# Minibinder substitutions against ribonuclease P protein

The target is the ribonuclease P protein component from Synergistales.

Target sequence: MDFGFSSAKRLKSGWQFDLVFRTGRRETGALVRLLFLTKAEGPALVGVTVGKKIAGAARRTRGRRVMRESFRRLLPWIKEGTWIVASLRENALGAKADEVYADMALSLKRRGLLKAEWPGVDWNVDCRDD

Starting binder: QNPSLDPYDHLGEASEADQAVYIEFVDEVIRIMDAFDPRKSASYYLERLRIAYQRAKDNLSGSIAVKLVIERMFDVGADYIRRNQ

The predicted pose of the binder on its target:
Amino acid sequence: MDFGFSSAKRLKSGWQFDLVFRTGRRETGALVRLLFLTKAEGPALVGVTVGKKIAGAARRTRGRRVMRESFRRLLPWIKEGTWIVASLRENALGAKADEVYADMALSLKRRGLLKAEWPGVDWNVDCRDD
Amino acid sequence: QNPSLDPYDHLGEASEADQAVYIEFVDEVIRIMDAFDPRKSASYYLERLRIAYQRAKDNLSGSIAVKLVIERMFDVGADYIRRNQ
């Protein structure tokens, strides 16, 4: 029921975030801004953030949870060697996980970062949403 | 606010050799930063980072995009090590 986002799949350190923020490419979707870089090998790693200026603590926690739920379903399809930081835009604070998923997936597809086997943006299989 | 001026956007225009220089440098920066222990000498890790950076510059043919991106990556690593010494 809880779609945990394992630590093995997360950017873990401030320097990893900093590397992506300062040297990564940007792709700004309708709901989520992505920054990313590509390295030779290794698993795809993802960090999520919500700016302190756009929301109080509770809304930021929800925003991060929604982005993690979305990435849990996307991550198997993200090309290896990709480090991503996802930042929720202010207009997306109320967005549902399926909306955030679709926005991020389209952004990743535009940048050629999804594996060819990715089945598409269909979220509706998650009827068990808690 | 000017993503079209980002050197990273032009990495694909570099030769295959220069793209390989970029990839090798990224991987080495990550190895150095993963190994960094603030309880040990920061100058050791700065030296490793400088050696890797100099090697990348020596192997680079002419891509301005790769040159700018590896310089930016060097700065990130060096800034982090200095702040955490």

All structures and binding effects described here are predicted by computation rather than measured in a laboratory.

## Helix 1 and target T23–R25

Binder Y8 rests against target T23, G24 and R25. Would Y8A likely compromise the binder's hold?

Prediction: Unlikely; the hold probably tightens greatly. A8 touches only target R25, suggesting that the tyrosine ring crowds this spot. This mutant becomes the parent, the design on which further substitutions are made.

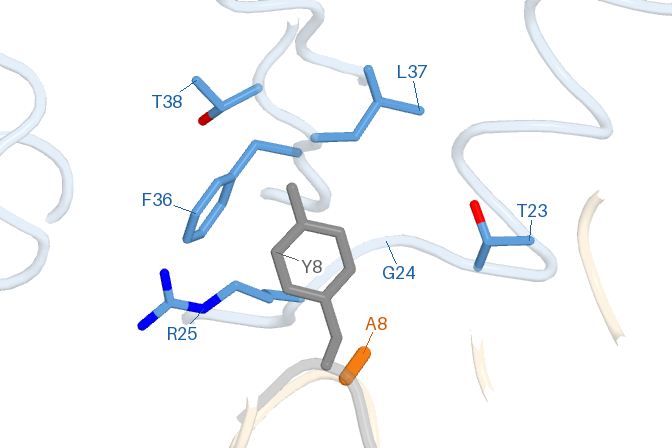
Y8A beside target T23, G24 and R25, with the old side chain gray, the new one orange and target residues blue. These views use one predicted model apiece and draw its polar contacts as dashes; only those that persist from model to model count as bonds in the text.

## Helix 4 and positions outside the interface

Binder M73 packs against target L19 and T23, while loop residue N2 has no lasting contact. Is N2D+M73N expected to lose or gain affinity relative to the parent?

Prediction: It loses a great deal, and no reliable bound arrangement emerges. A polar amide may suit target L19 poorly, though the two substitutions are not separated.

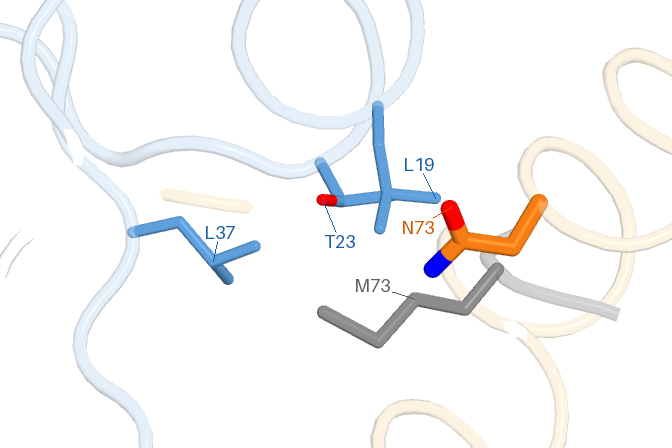
M73N with target L19, T23 and L37.

Binder V76 meets target D18, L19 and R22, while A35, on helix 2, has no steady partner. Any predicted benefit from A35S+V76I?

Prediction: None; the pair is a major liability. The binder's placement becomes uncertain, leaving no contacts to show which substitution matters.

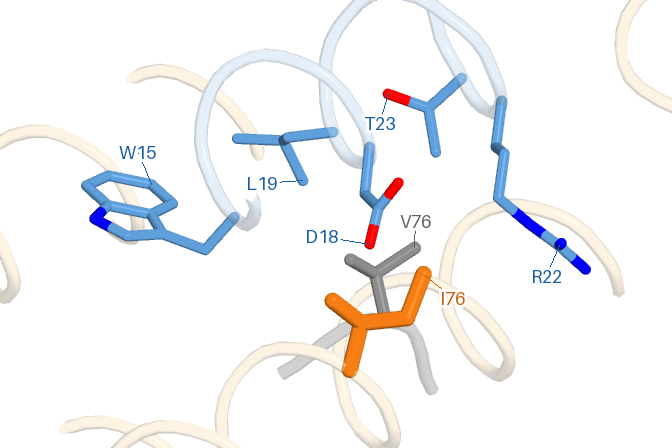
V76I among target D18, L19 and R22.

Binder E28, on helix 2, makes no persistent target contact. Does E28A weaken or strengthen the modelled grip?

Prediction: Neither, the grip is essentially unchanged. A28 also stays clear of the target. Binder R83 loses its salt bridge to target D18, apparently at little cost.

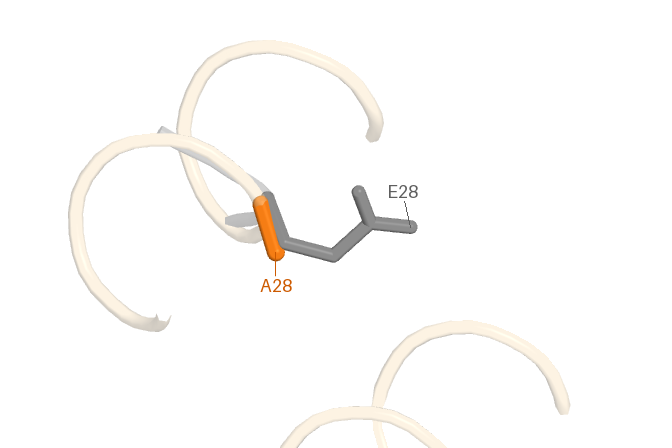
E28A, with no target residue near enough to draw.

Binder D75 only grazes target R22. With D75M, would the computed complex be more or less stable?

Prediction: Much less stable. M75 finds no steady partner. Exposing a greasy side chain may be unfavorable, but the contacts do not explain so large a loss.

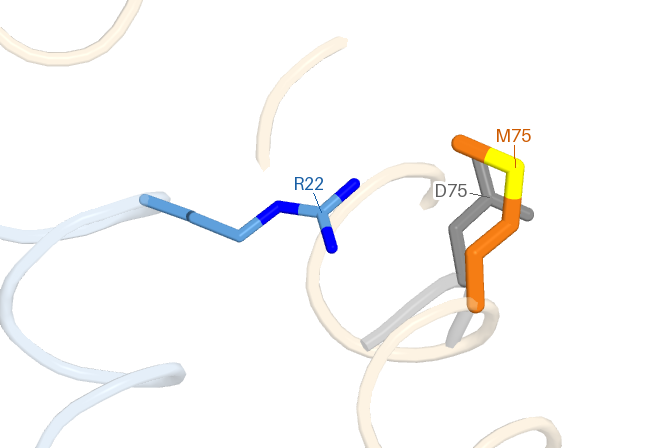
D75M near target R22.

## Helices 1 and 4 along target D18–R25

The parent's A8 touches target R25. Would A8W likely compromise the hold?

Prediction: Yes, probably severely. The mutant has no dependable docked position. Alanine outperforms both tyrosine and tryptophan, suggesting limited room here.

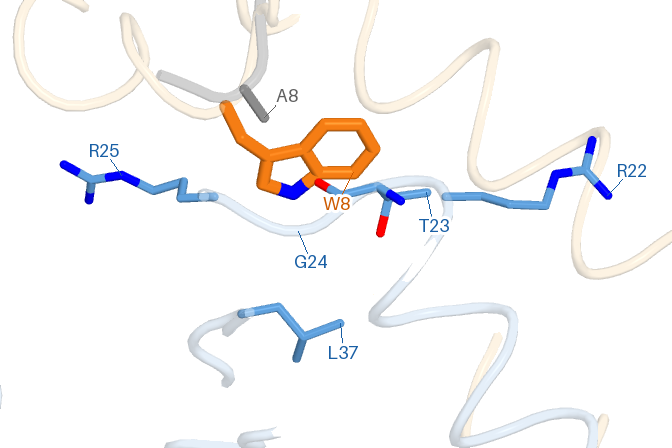
A8W overlaid on the parent's pose, beside target T23, G24 and R25.

Binder V76 lies against target D18, L19 and R22. Is V76I alone expected to lose or gain affinity?

Prediction: Neither gain nor loss. I76 keeps those partners. Binder L11 gains packing with target R25, and binder R72 with target R22 and T23, perhaps offsetting the lost salt bridges from binder D79 and R83 to target R22 and D18. The earlier A35S+V76I loss therefore seems to stem from A35S or the combination.

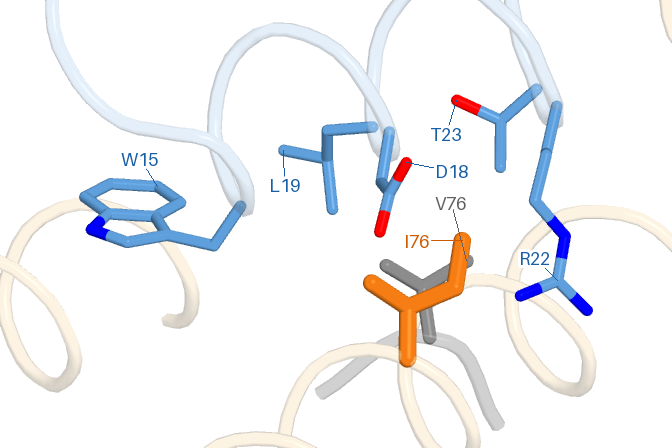
V76I beside target W15, D18, L19 and R22.

The parent retains valine against target D18, L19 and R22. Any predicted benefit from V76Q?

Prediction: None; it is a serious liability. No convincing complex forms in the model. Glutamine's longer, polar side chain probably fits poorly against the target's leucine.

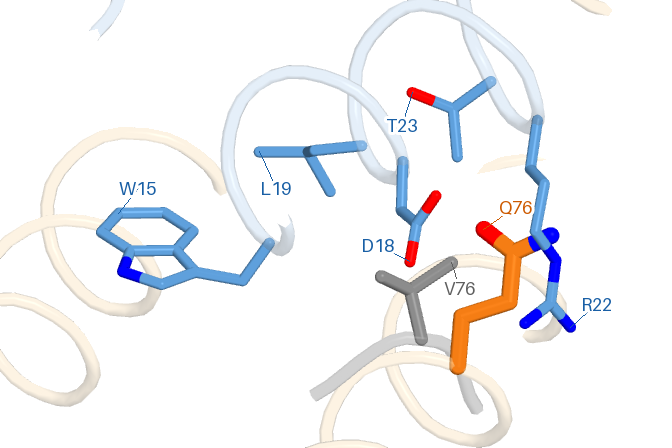
V76Q superimposed on the parent's pose, among target D18, L19 and R22.

## Around target W15 and L19

Binder M33, on helix 2, leans on target W15. Does M33I weaken or strengthen the modelled grip?

Prediction: It weakens it. I33 still meets W15, and binder L11 picks up target R25, but binder V76 and R83 both lose target D18. Branched isoleucine may adapt to the ring less well than flexible methionine.

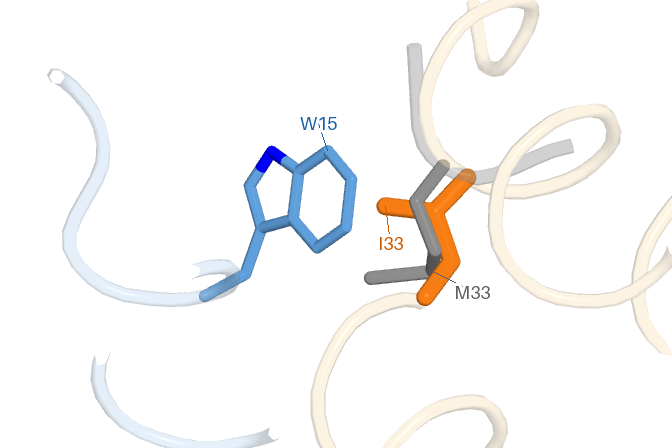
M33I against target W15.

Binder A35 lacks a steady partner, while V76 contacts target D18, L19 and R22. With A35R+V76I, would the computed complex be more or less stable?

Prediction: About equally stable. R35 stays off the target and I76 keeps valine's partners. Binder R72 gains packing with target R22 and T23, binder V26 leaves target K39, and the binder's D79 and R83 salt bridges disappear. Since position 35 accepts arginine, the loss with serine remains unexplained.

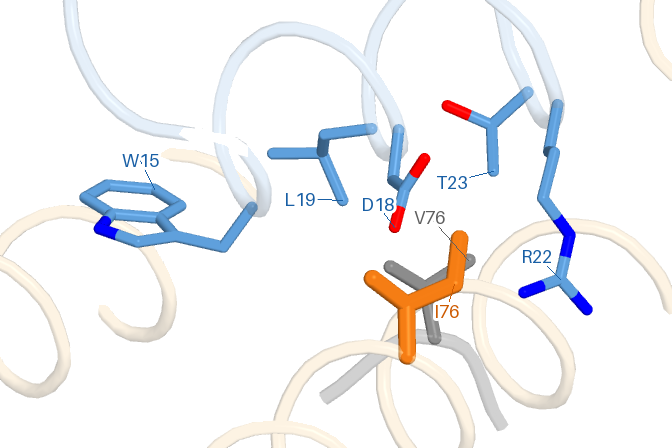
V76I with target D18, L19, R22 and T23.

## The N-terminal loop and helix 2

Binder D6, in the loop, brushes target G24, and binder Y22 skims target L37 and T38. Would D6H+Y22E likely compromise the hold?

Prediction: Yes, probably badly. The binder cannot be placed reliably. Such faint contacts explain little; losing tyrosine might disturb the binder's own fold, but neither substitution is tested alone.

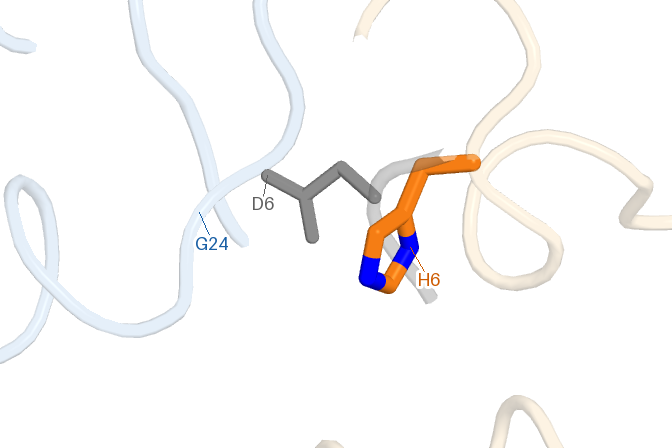
D6H laid over the parent's pose, near target G24.

Binder I23 sits against target K39 and A40. Is I23S expected to lose or gain affinity?

Prediction: Neither. S23 keeps only the A40 contact, so a large hydrophobic side chain seems unnecessary here.

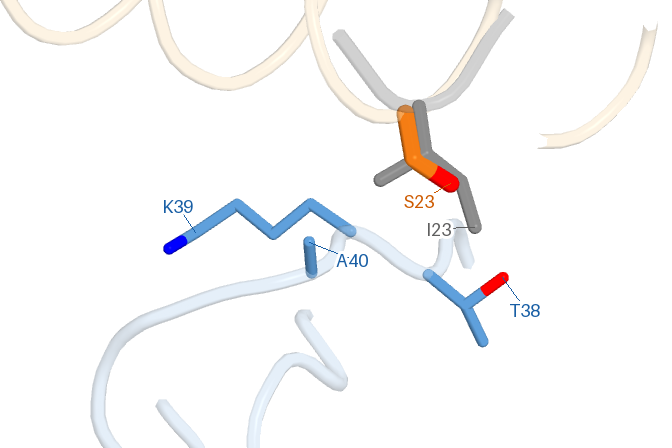
I23S beside target T38, K39 and A40.

## The hydrophobic patch at target L19

Binder I30 nestles among target W15, L19, K39 and W83. Any predicted benefit from I30Y?

Prediction: None; it does substantial harm. No trustworthy binding geometry remains, plausibly because tyrosine is too bulky for the space by the two tryptophans.

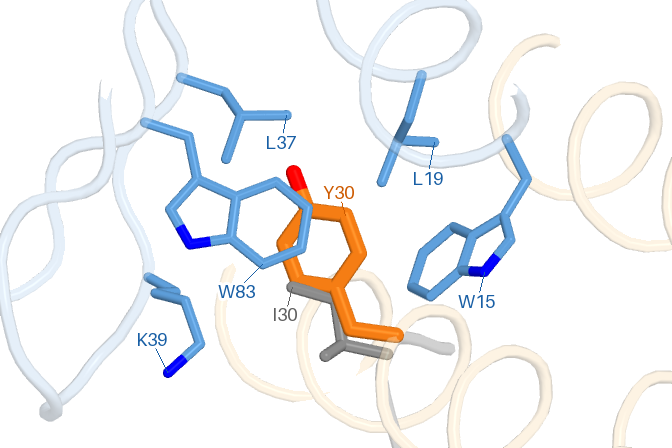
I30Y overlaid on the parent's pose, among target W15, L19, K39 and W83.

Binder V76 packs with target D18, L19 and R22. Does V76D weaken or strengthen the modelled grip?

Prediction: It weakens it sharply, leaving the bound position uncertain. Although target R22 is positive, aspartate probably sacrifices hydrophobic packing and repels target D18.

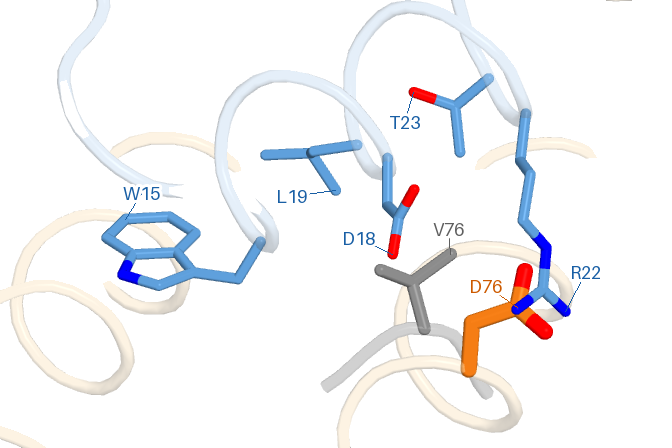
V76D placed on the parent's pose, with target D18, L19 and R22.

## Helix 2 and target L37–E41

Binder V26 touches target K39, while binder D27 packs against target A40 and hydrogen-bonds to its backbone. With V26L+D27N, would the computed complex be more or less stable?

Prediction: More stable. L26 reaches target L37 and A40. N27 hydrogen-bonds to the backbone of target K39 and E41 and packs against A40 and E41. Binder I30 trades target K39 for A40, binder I23 loses A40, and binder Y80 gains target G14.

Leucine's reach may help, as may replacing a negative charge near target E41 with an amide that both donates and accepts hydrogen bonds. Neither can be credited alone. Both join Y8A in the new parent.

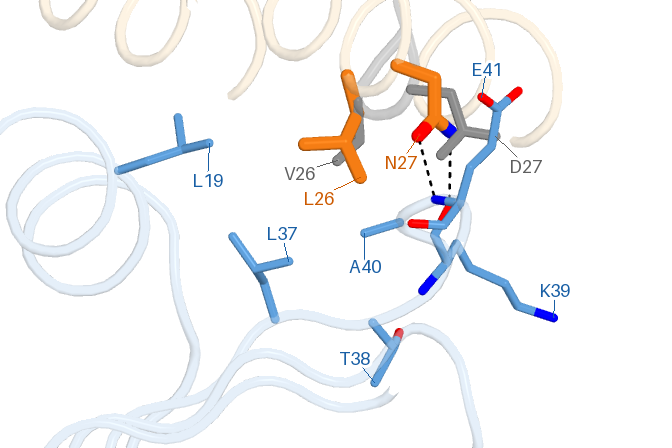
V26L+D27N along target L37, K39, A40 and E41.

## The interface rim

Binder D75 lightly touches target R22. Would D75Q likely compromise the hold?

Prediction: Unlikely; the hold probably stays the same. Q75 grazes R22 too. Given the methionine result on the previous parent, polarity may matter more here than charge.

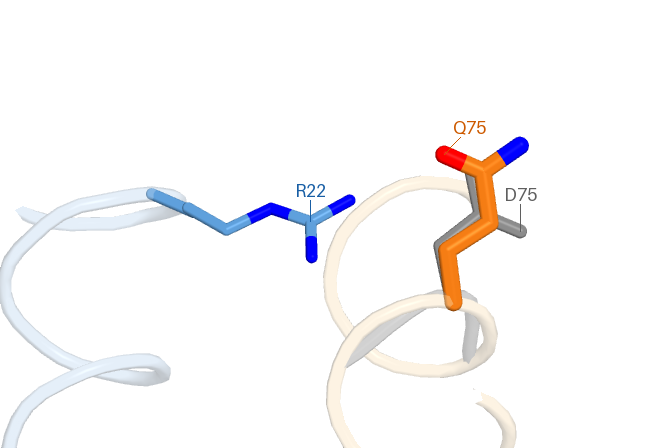
D75Q near target R22.

Binder D9, on helix 1, just reaches target R25 and R111. Is D9V expected to lose or gain affinity?

Prediction: Neither gain nor loss. V9 brushes only R25, and binder V76 adds target W15. The aspartate's attraction to those arginines appears to contribute little.

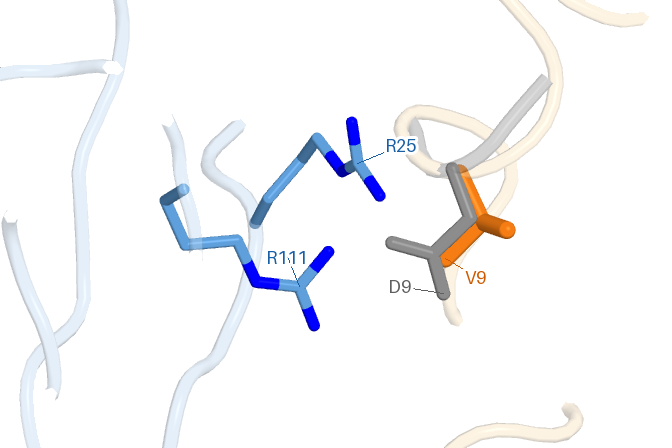
D9V with target R25 and R111.

Binder I23 now rests on target K39, while Q54, on helix 3, has no regular contact. Any predicted benefit from I23T+Q54E?

Prediction: No benefit, no harm. T23 retains target K39 and E54 stays unengaged, again suggesting that position 23 tolerates small polar residues.

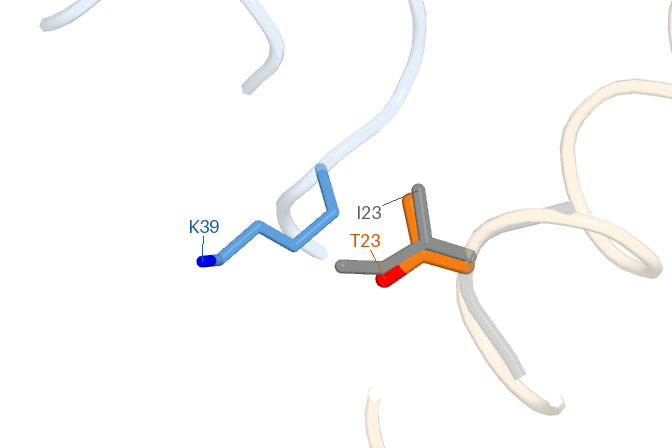
I23T beside target K39.

## The binder's interface methionines

Binder M33 contacts target W15, and binder M73 contacts target L19 and T23. Does M33E+M73S weaken or strengthen the modelled grip?

Prediction: It weakens it greatly. E33 still meets W15, but S73 hardly reaches L19 and T23. A charge against the ring, lost hydrophobic packing, or both could be responsible.

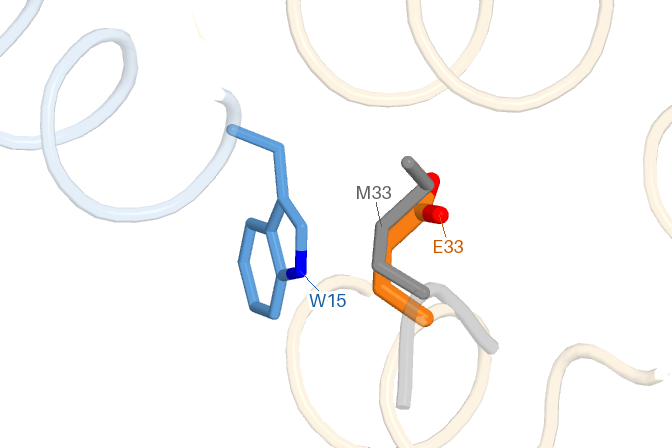
M33E against target W15.

## What this target wants from a binder

The best design carries Y8A+V26L+D27N. It has a confidently modelled interface and is predicted to bind far better than the start.

Final binder: QNPSLDPADHLGEASEADQAVYIEFLNEVIRIMDAFDPRKSASYYLERLRIAYQRAKDNLSGSIAVKLVIERMFDVGADYIRRNQ

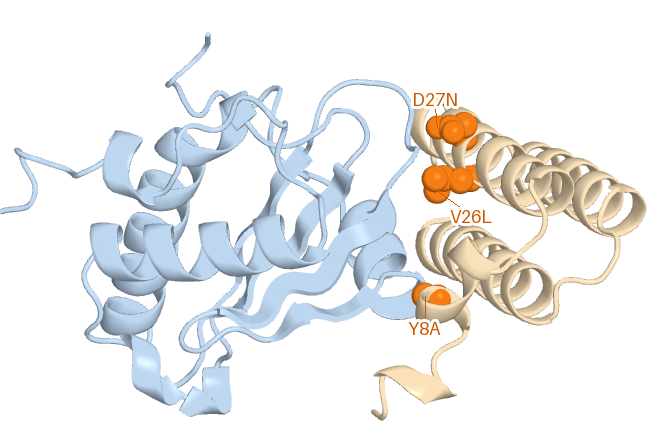
The final complex, with the target pale blue, the binder pale orange and the side chains from Y8A+V26L+D27N as orange spheres.

The predictions favor hydrophobic packing from binder helices 2 and 4: I30 against target W15 and W83, flexible M33 on target W15, M73 on target L19 and T23, and valine or isoleucine at 76 beside target L19. They also favor small alanine at binder position 8, and binder L26 paired with N27, whose amide bonds to the backbone of the target's K39–E41 loop.

Around these, binder Y80 covers target G14 and W15, binder R72 bonds to the backbone of target R22, and binder R31, D79 and R83 form salt bridges with target E41, R22 and D18, respectively. The last two bridges can disappear with little net predicted cost, and binder positions 9, 23, 28 and 54 tolerate the substitutions tried.

In the binder, the predictions disfavor large aromatics at 8, tyrosine at 30, isoleucine at 33, methionine at 75, and polar or charged residues at 76. Short polar residues at 73 also look risky, although that evidence comes only from double mutants.